Designing a nanobody against a DUF4280 domain-containing protein from Bacillales

Target sequence: MMLALLQVLAMGLFSPEYSYVVRGATLKCSQGTDPGILNLPWCHGVYSLDKPVMNVADHVPGVNIGCFGFCKAAGGDVCVPQTFSKWTDGKHDVLIDNEHALLSRSQLVCNRSGIITIEKDGQD

Starting nanobody: QVQLVETGGGSVQAGDSLTLSCAASERILSNSVIGWYRQVPGKEREPVAALEIFYDTTNYADSVEGRFTISRDNAKNTMYLRMSSLKPEDTAVYYCAASQFTPGYTLTKYWGQGTQVTVSS

Predicted starting complex, target first:
Amino acid sequence: MMLALLQVLAMGLFSPEYSYVVRGATLKCSQGTDPGILNLPWCHGVYSLDKPVMNVADHVPGVNIGCFGFCKAAGGDVCVPQTFSKWTDGKHDVLIDNEHALLSRSQLVCNRSGIITIEKDGQD
Amino acid sequence: QVQLVETGGGSVQAGDSLTLSCAASERILSNSVIGWYRQVPGKEREPVAALEIFYDTTNYADSVEGRFTISRDNAKNTMYLRMSSLKPEDTAVYYCAASQFTPGYTLTKYWGQGTQVTVSS
């Protein structure tokens, strides 16, 4: 009884709470007025159902990370993403082009105080 | 160094259309965001439209959405703001600006000199 309950709880705790992220994912910035699109002009060579899989290094402003409209933290000025650090919380044991695979749980910090999250992983 | 020059301003009547141009002295980098801004005397300069170069993504302030269109012509190194259904409230000096990253992720913003738009009722 106790062991079976712990196994059920452990299985629930280890159930996937995240997914791999592909080109075309929808992003949200906590300071932005509009959603953004996650892009990958140069694919890494790994695909999920013909969609290129992203990694945590795919954070380059104006290339991977687009504009979120206007920025509340910048007094309503045009969003210019300042995403100079990698995504957090990638798949630690999966490397794509020598970087951890990007996961739907991953977050990206903008130096304008925005937190960028993945709203849709793009796989649908 | 990028230099921006706005043209196309003038006086028009309410309901008219007007297209502003912003010529760049050299190619705008693909990781840039182009903005059109306006300033009424005594108020802060405010953004009205943005164009993200790499993906041609456009965003508009609520006050102009549906009436203004930002676009560009890469061959001419020129950006445009087409303004339709103009209102007296659109009277302002209009500026274009380009925001781009240089080596070391330093953000640099270049401004034009501005062009006056006056909308009479």
């Amino acid at each position: 009884m106790m062991l079976a309950l712990l196994q059920v709880l452990a299985m629930g705790l280890f159930s996937p709470e995240y997914s791999y992220v592909v080109r075309g994912a929808t992003l949200k910035c906590s300071q932005g007025t509009d959603p953004g699109i996650l892009n990958l002009p140069w694919c890494h060579g790994v695909y999920s159902l013909d969609k290129p899989v992203m990694n945590v290094a795919d954070h380059v402003p104006g290339v991977n990370i687009g504009c979120f409209g206007f920025c509340k933290a910048a007094g309503g000025d045009v969003c210019v993403p300042q995403t100079f650090s990698k995504w957090t919380d990638g798949k630690h044991d999966v490397l794509i082009d020598n970087e951890h695979a990007l996961l739907s749980r991953s977050q990206l910090v903008c130096n304008r105080s925005g937190i960028i999250t993945i709203e849709k992983d793009g796989q649908d | 160094q990028v230099q921006l020059v706005e043209t196309g301003g003038g006086s028009v009547q309410a309901g008219d259309s007007l297209t502003l141009s912003c010529a760049a002295s050299e190619r705008i980098l693909s990781n840039s965001v182009i903005g059109w801004y306006r300033q009424v005397p005594g108020k802060e300069r405010e953004p009205v439209a943005a164009l993200e170069i790499f993906y041609d993504t456009t965003n508009y302030a609520d006050s102009v959405e549906g009436r203004f269109t930002i676009s560009r012509d890469n061959a001419k190194n020129t950006m445009y703001l087409r303004m339709s259904s103009l209102k007296p409230e659109d009277t302002a000096v209009y500026y274009c600006a380009a925001s781009q990253f240089t080596p070391g992720y330093t953000l640099t913003k270049y401004w034009g000199q501005g062009t006056q738009v006056t909308v009479s009722s």

The site is mostly loops. It includes target Asn39 and Pro41, the stretch from Pro61 to Phe70, and Asp77 through Phe84. Residues are numbered sequentially along each chain, without an antibody scheme. All structures and outcomes here come from computation, not measurement. Each step changes the incumbent, the best design so far, and is compared with it.

Problem. In which direction does Ser30Asp, in CDR1, push predicted binding?

Solution. Downward. Binder Ser30 only grazes target Gly62, and aspartate finds no steady partner. Other contacts shift: binder Val33 trades target Val80 for Cys67, and binder Phe101 loses target Gln82. The cost may therefore be indirect.

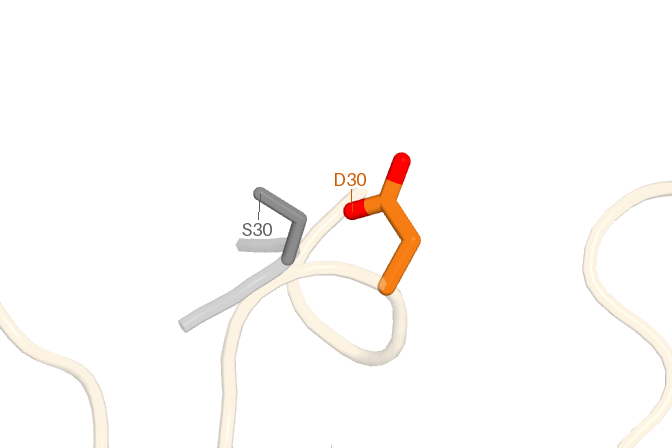
Ser30Asp, with the old binder laid onto the new pose, the old side chain gray and the new orange; target residues, blue in close-ups, are too distant to appear. Throughout, dashed lines are the polar contacts of just the one model drawn; the text follows the consensus of the predictions, so the two can differ.

Problem. Sort Phe101Lys, in CDR3, into one of three predicted bins: stronger binder, weaker binder, or no change.

Solution. Much weaker binder, with no reliable pose. The binder's ring rests against target Pro61, Val80, Gln82 and Phe84. A flexible, charged lysine probably suits this largely nonpolar patch poorly.

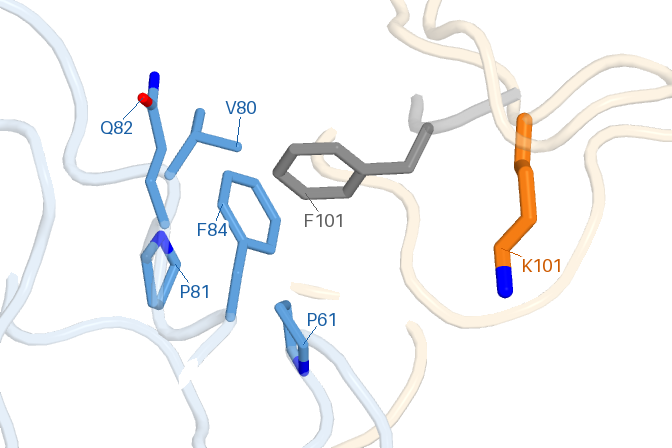
Phe101Lys laid onto the earlier pose, near target Pro61, Val80, Gln82 and Phe84.

Problem. Which way does predicted affinity move with Ser99Tyr, in CDR3?

Solution. Downward. Tyrosine touches target Val80, just as serine does. Meanwhile binder Phe54 loses target Pro41, and binder Tyr55 loses its hydrogen bond to the target's Val63 backbone. The added bulk may nudge the nanobody out of register.

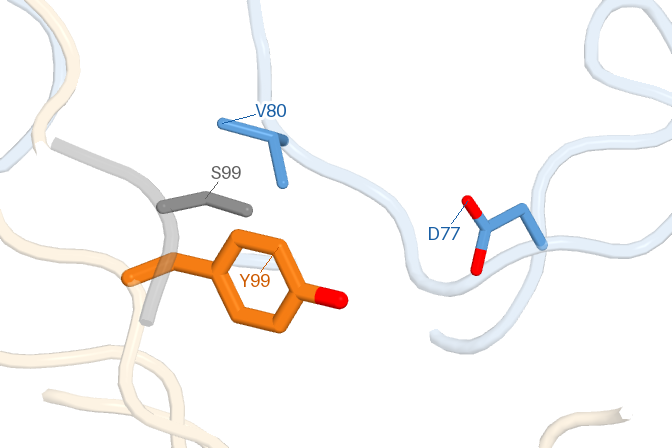
Ser99Tyr near target Asp77 and Val80.

Problem. Is the target predicted to be held more firmly with Phe54Asp, in CDR2?

Solution. No, far less firmly. Phenylalanine covers target Pro41, Gly62 and Val63, while the aspartate variant cannot be placed with confidence. Burying a charge against these nonpolar residues is likely costly.

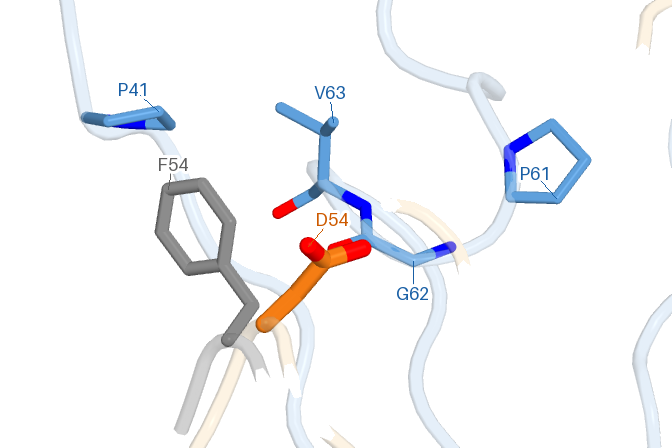
Phe54Asp laid onto the earlier pose, near target Pro41, Pro61, Gly62 and Val63.

Problem. Would Phe54Gly be a predicted gain or loss for binding?

Solution. A large loss, again with an uncertain pose. Glycine brings no charge, which suggests that losing the ring's packing is itself harmful, though a looser loop could contribute.

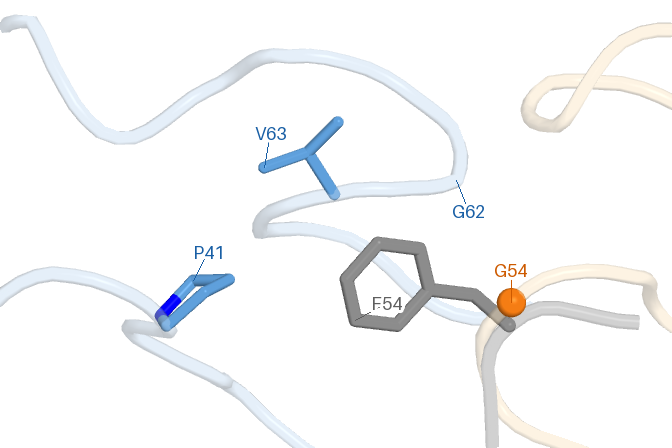
Phe54Gly near target Pro41, Gly62 and Val63.

Problem. Suppose we need a binder at least as good as the incumbent. Is Tyr55Asp, in CDR2, expected to clear that bar?

Solution. No, it falls far short, and no trustworthy complex emerges. Tyrosine lies against target Asn39 and Val63 and hydrogen-bonds to the Val63 backbone. A short carboxylate probably replaces neither the ring's surface nor its ability to donate a hydrogen bond.

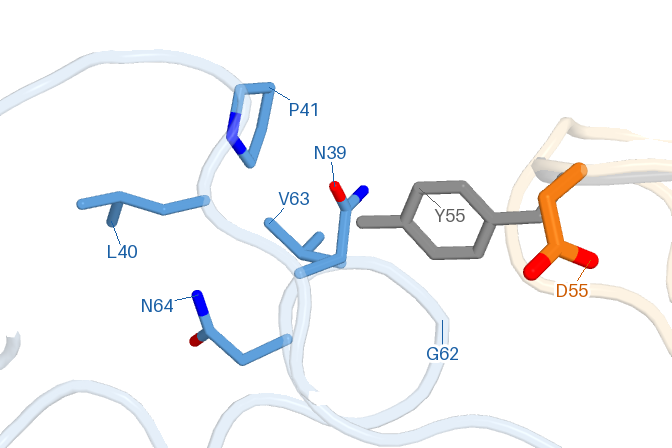
Tyr55Asp near target Asn39, Pro41 and Val63.

Problem. In which direction does Glu52Asp/Tyr105Phe, spanning CDR2 and CDR3, push predicted binding?

Solution. Sharply downward. In the incumbent, binder Glu52 meets target Cys67 and binder Tyr105 meets target Phe84. One side chain is shortened and the other loses a hydroxyl. With two changes and no dependable pose, neither can be singled out.

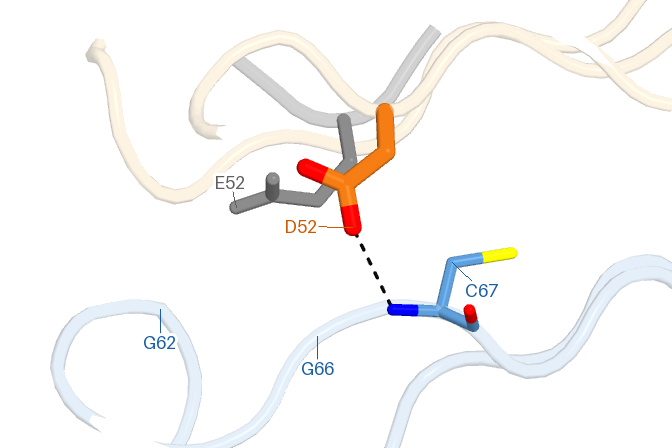
Glu52Asp near target Gly62, Gly66 and Cys67.

Problem. Does Phe101Tyr belong in the bin for stronger, weaker or unchanged predicted binding?

Solution. Stronger. The ring keeps target Pro61, Val80 and Phe84, exchanges Gln82 for Pro81, and hydrogen-bonds to the Pro81 backbone. Binder Phe54 loses target Gly62. Unlike lysine, tyrosine preserves aromatic packing while adding a polar anchor, which plausibly explains the gain. This variant becomes the incumbent.

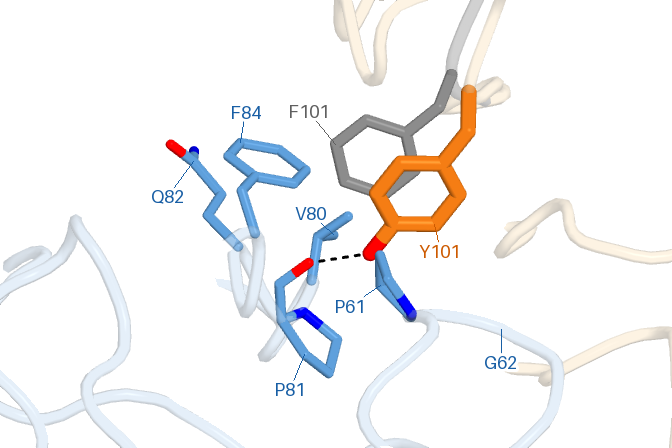
Phe101Tyr near target Pro61, Val80, Pro81 and Phe84.

Problem. Which way does predicted affinity move with Asn31Asp/Tyr55His, in CDR1 and CDR2?

Solution. Upward. Binder residue 31 touches target Gly62 both before and after. Histidine keeps tyrosine's contact with target Asn39 and its bond to the Val63 backbone, adding a hydrogen bond to Asn39 and packing against Val63. A compact ring that can both donate and accept hydrogen bonds may suit this partly polar spot, but the credit cannot be divided. Both changes are carried forward.

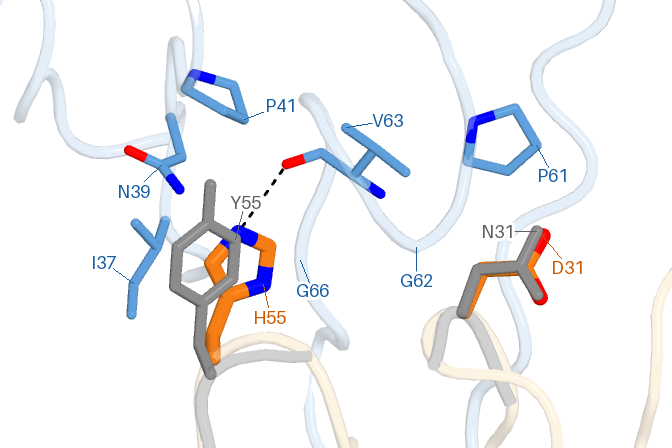
Asn31Asp/Tyr55His near target Ile37, Asn39, Gly62 and Val63.

Problem. Does Asn59Gly, in CDR2, leave the target more firmly bound in the prediction?

Solution. No, much less firmly, and the pose becomes doubtful. Asparagine sits against target Gly69 and Phe70. Glycine removes that side chain and may also loosen the binder's backbone.

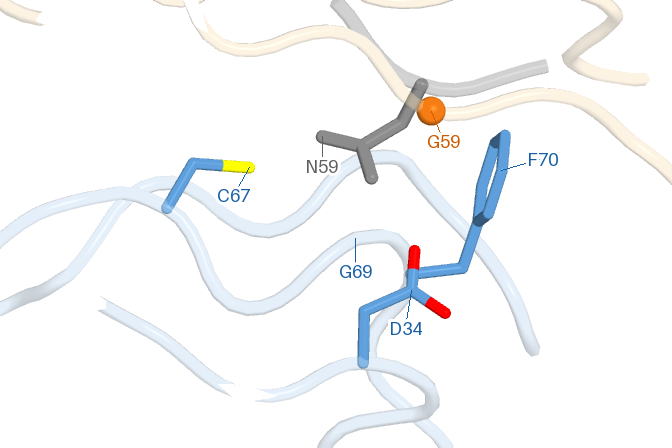
Asn59Gly near target Asp34, Gly69 and Phe70.

Problem. Would Asp31Glu be a gain or a loss for predicted binding?

Solution. A large loss. The charge is unchanged, but glutamate loses steady contact with target Gly62. Binder His55 gives up its hydrogen bond to target Asn39, while binder Asn59 gains one to target Asp34. Length seems to matter here, although these shifts hardly account for so large a drop.

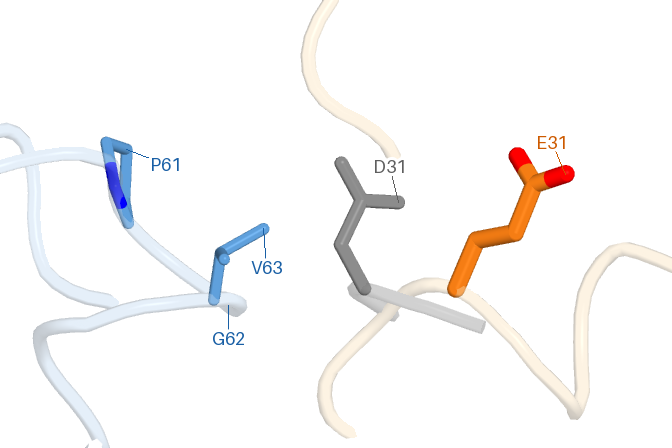
Asp31Glu near target Pro61, Gly62 and Val63.

Problem. Is Glu52Phe/Tyr105Trp predicted to do at least as well as the incumbent?

Solution. No, it falls far short. Binder Phe52 keeps target Cys67 and adds Val78, and binder Trp105 still meets target Phe84. However, binder Asp31 loses target Gly62, and binder Asn59 loses target Gly69 and Phe70. Either larger ring might be prying the surfaces apart.

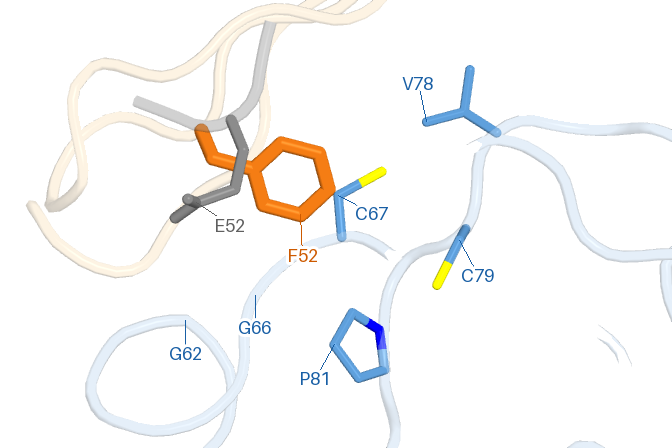
Glu52Phe near target Cys67, Val78 and Cys79.

Problem. In which direction does Glu52Ile/Leu107Phe, in CDR2 and CDR3, push modelled binding?

Solution. Steeply downward, leaving no credible pose. The pair puts a branched, nonpolar side chain where glutamate meets target Cys67, and a ring where leucine meets target Val80. Either could fit badly, and this step cannot separate them.

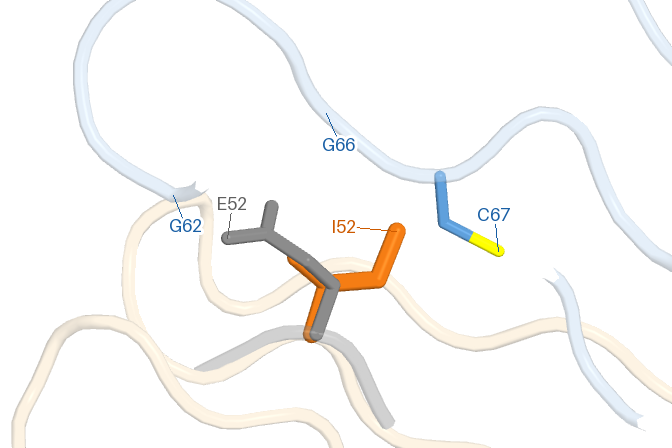
Glu52Ile near target Gly62, Gly66 and Cys67.

Problem. Sort Glu52Asp on its own: predicted stronger binder, weaker binder, or no change?

Solution. Stronger binder. Aspartate keeps the contact with target Cys67 and adds a hydrogen bond to its backbone, presumably because the shorter chain positions the carboxylate better. The gain comes even though binder His55 loses its bond to target Asn39. This casts suspicion on Tyr105Phe in the earlier pair, although the nanobody has since changed elsewhere. Asp52 joins the incumbent.

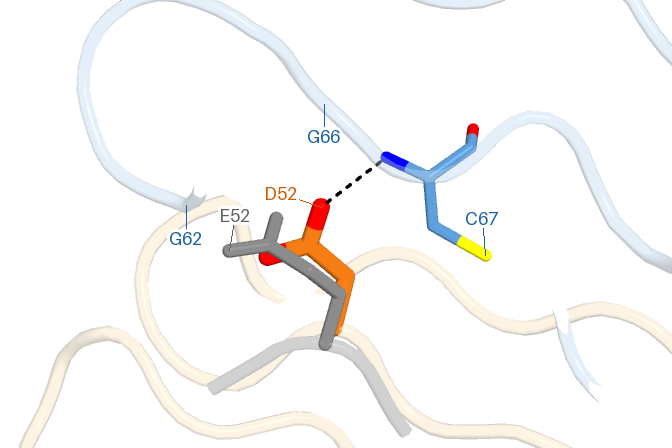
Glu52Asp near target Gly62, Gly66 and Cys67.

Problem. Which way does predicted affinity move with Phe54Ile?

Solution. Far downward. Isoleucine touches target Gly62 and Val63 instead of Pro41. Binder His55 leaves target Val63 for backbone bonds to Ile37 and Asn64, and binder Tyr101 loses target Phe84. Together with the aspartate and glycine results, this suggests that the position needs a flat ring, and that being nonpolar is not enough.

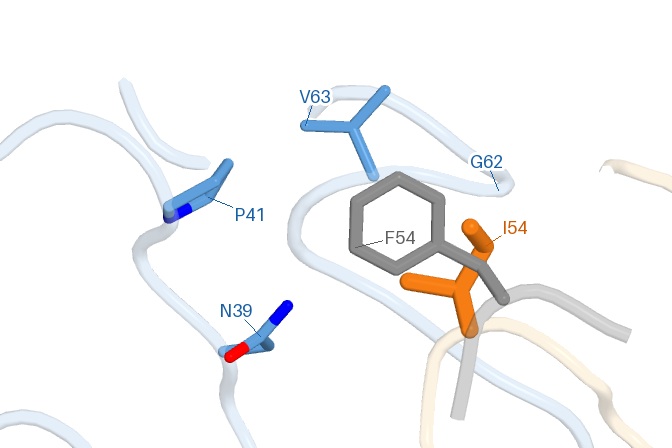
Phe54Ile near target Asn39, Pro41, Gly62 and Val63.

The best design overall carries Asn31Asp/Glu52Asp/Tyr55His/Phe101Tyr. It is predicted to bind far better than the starting nanobody, with a confidently modelled interface.

Final nanobody: QVQLVETGGGSVQAGDSLTLSCAASERILSDSVIGWYRQVPGKEREPVAALDIFHDTTNYADSVEGRFTISRDNAKNTMYLRMSSLKPEDTAVYYCAASQYTPGYTLTKYWGQGTQVTVSS

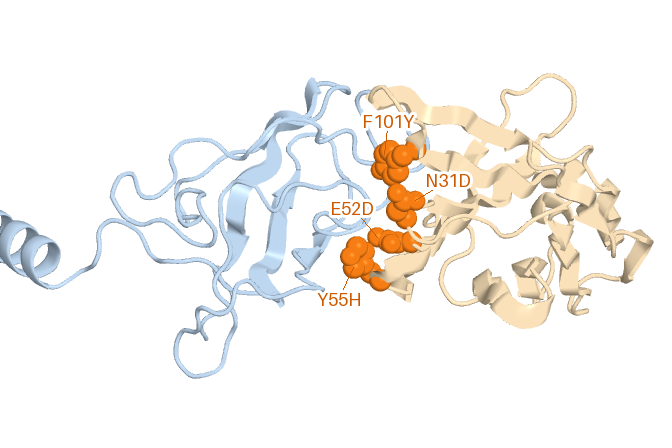
The final complex, with the target pale blue, the binder pale orange and the changed side chains as orange spheres.

The predictions favor a binder that lays rings on this target's loops and hydrogen-bonds to their backbone. Binder position 101 does best with tyrosine, covering target Pro61, Val80 and Phe84 and bonding to Pro81. Position 54 favors phenylalanine against target Pro41, and position 52 a short aspartate at the target's Cys67 backbone. Histidine at 55, bonded to target Val63, is favored together with aspartate at 31, beside target Gly62. Binder Asn59 is worth keeping against target Gly69 and Phe70, as is the small Ser99 against target Val80. Binder Tyr37 and Lys109 hold target Asp77 through a hydrogen bond and a salt bridge, though neither is varied here.

The predictions disfavor aspartate at binder positions 30, 54 and 55, lysine at 101, glycine at 54 or 59, isoleucine at 54, and extra length or bulk at 31 or 99. Changes at 105 and 107, tried only in losing pairs, call for caution.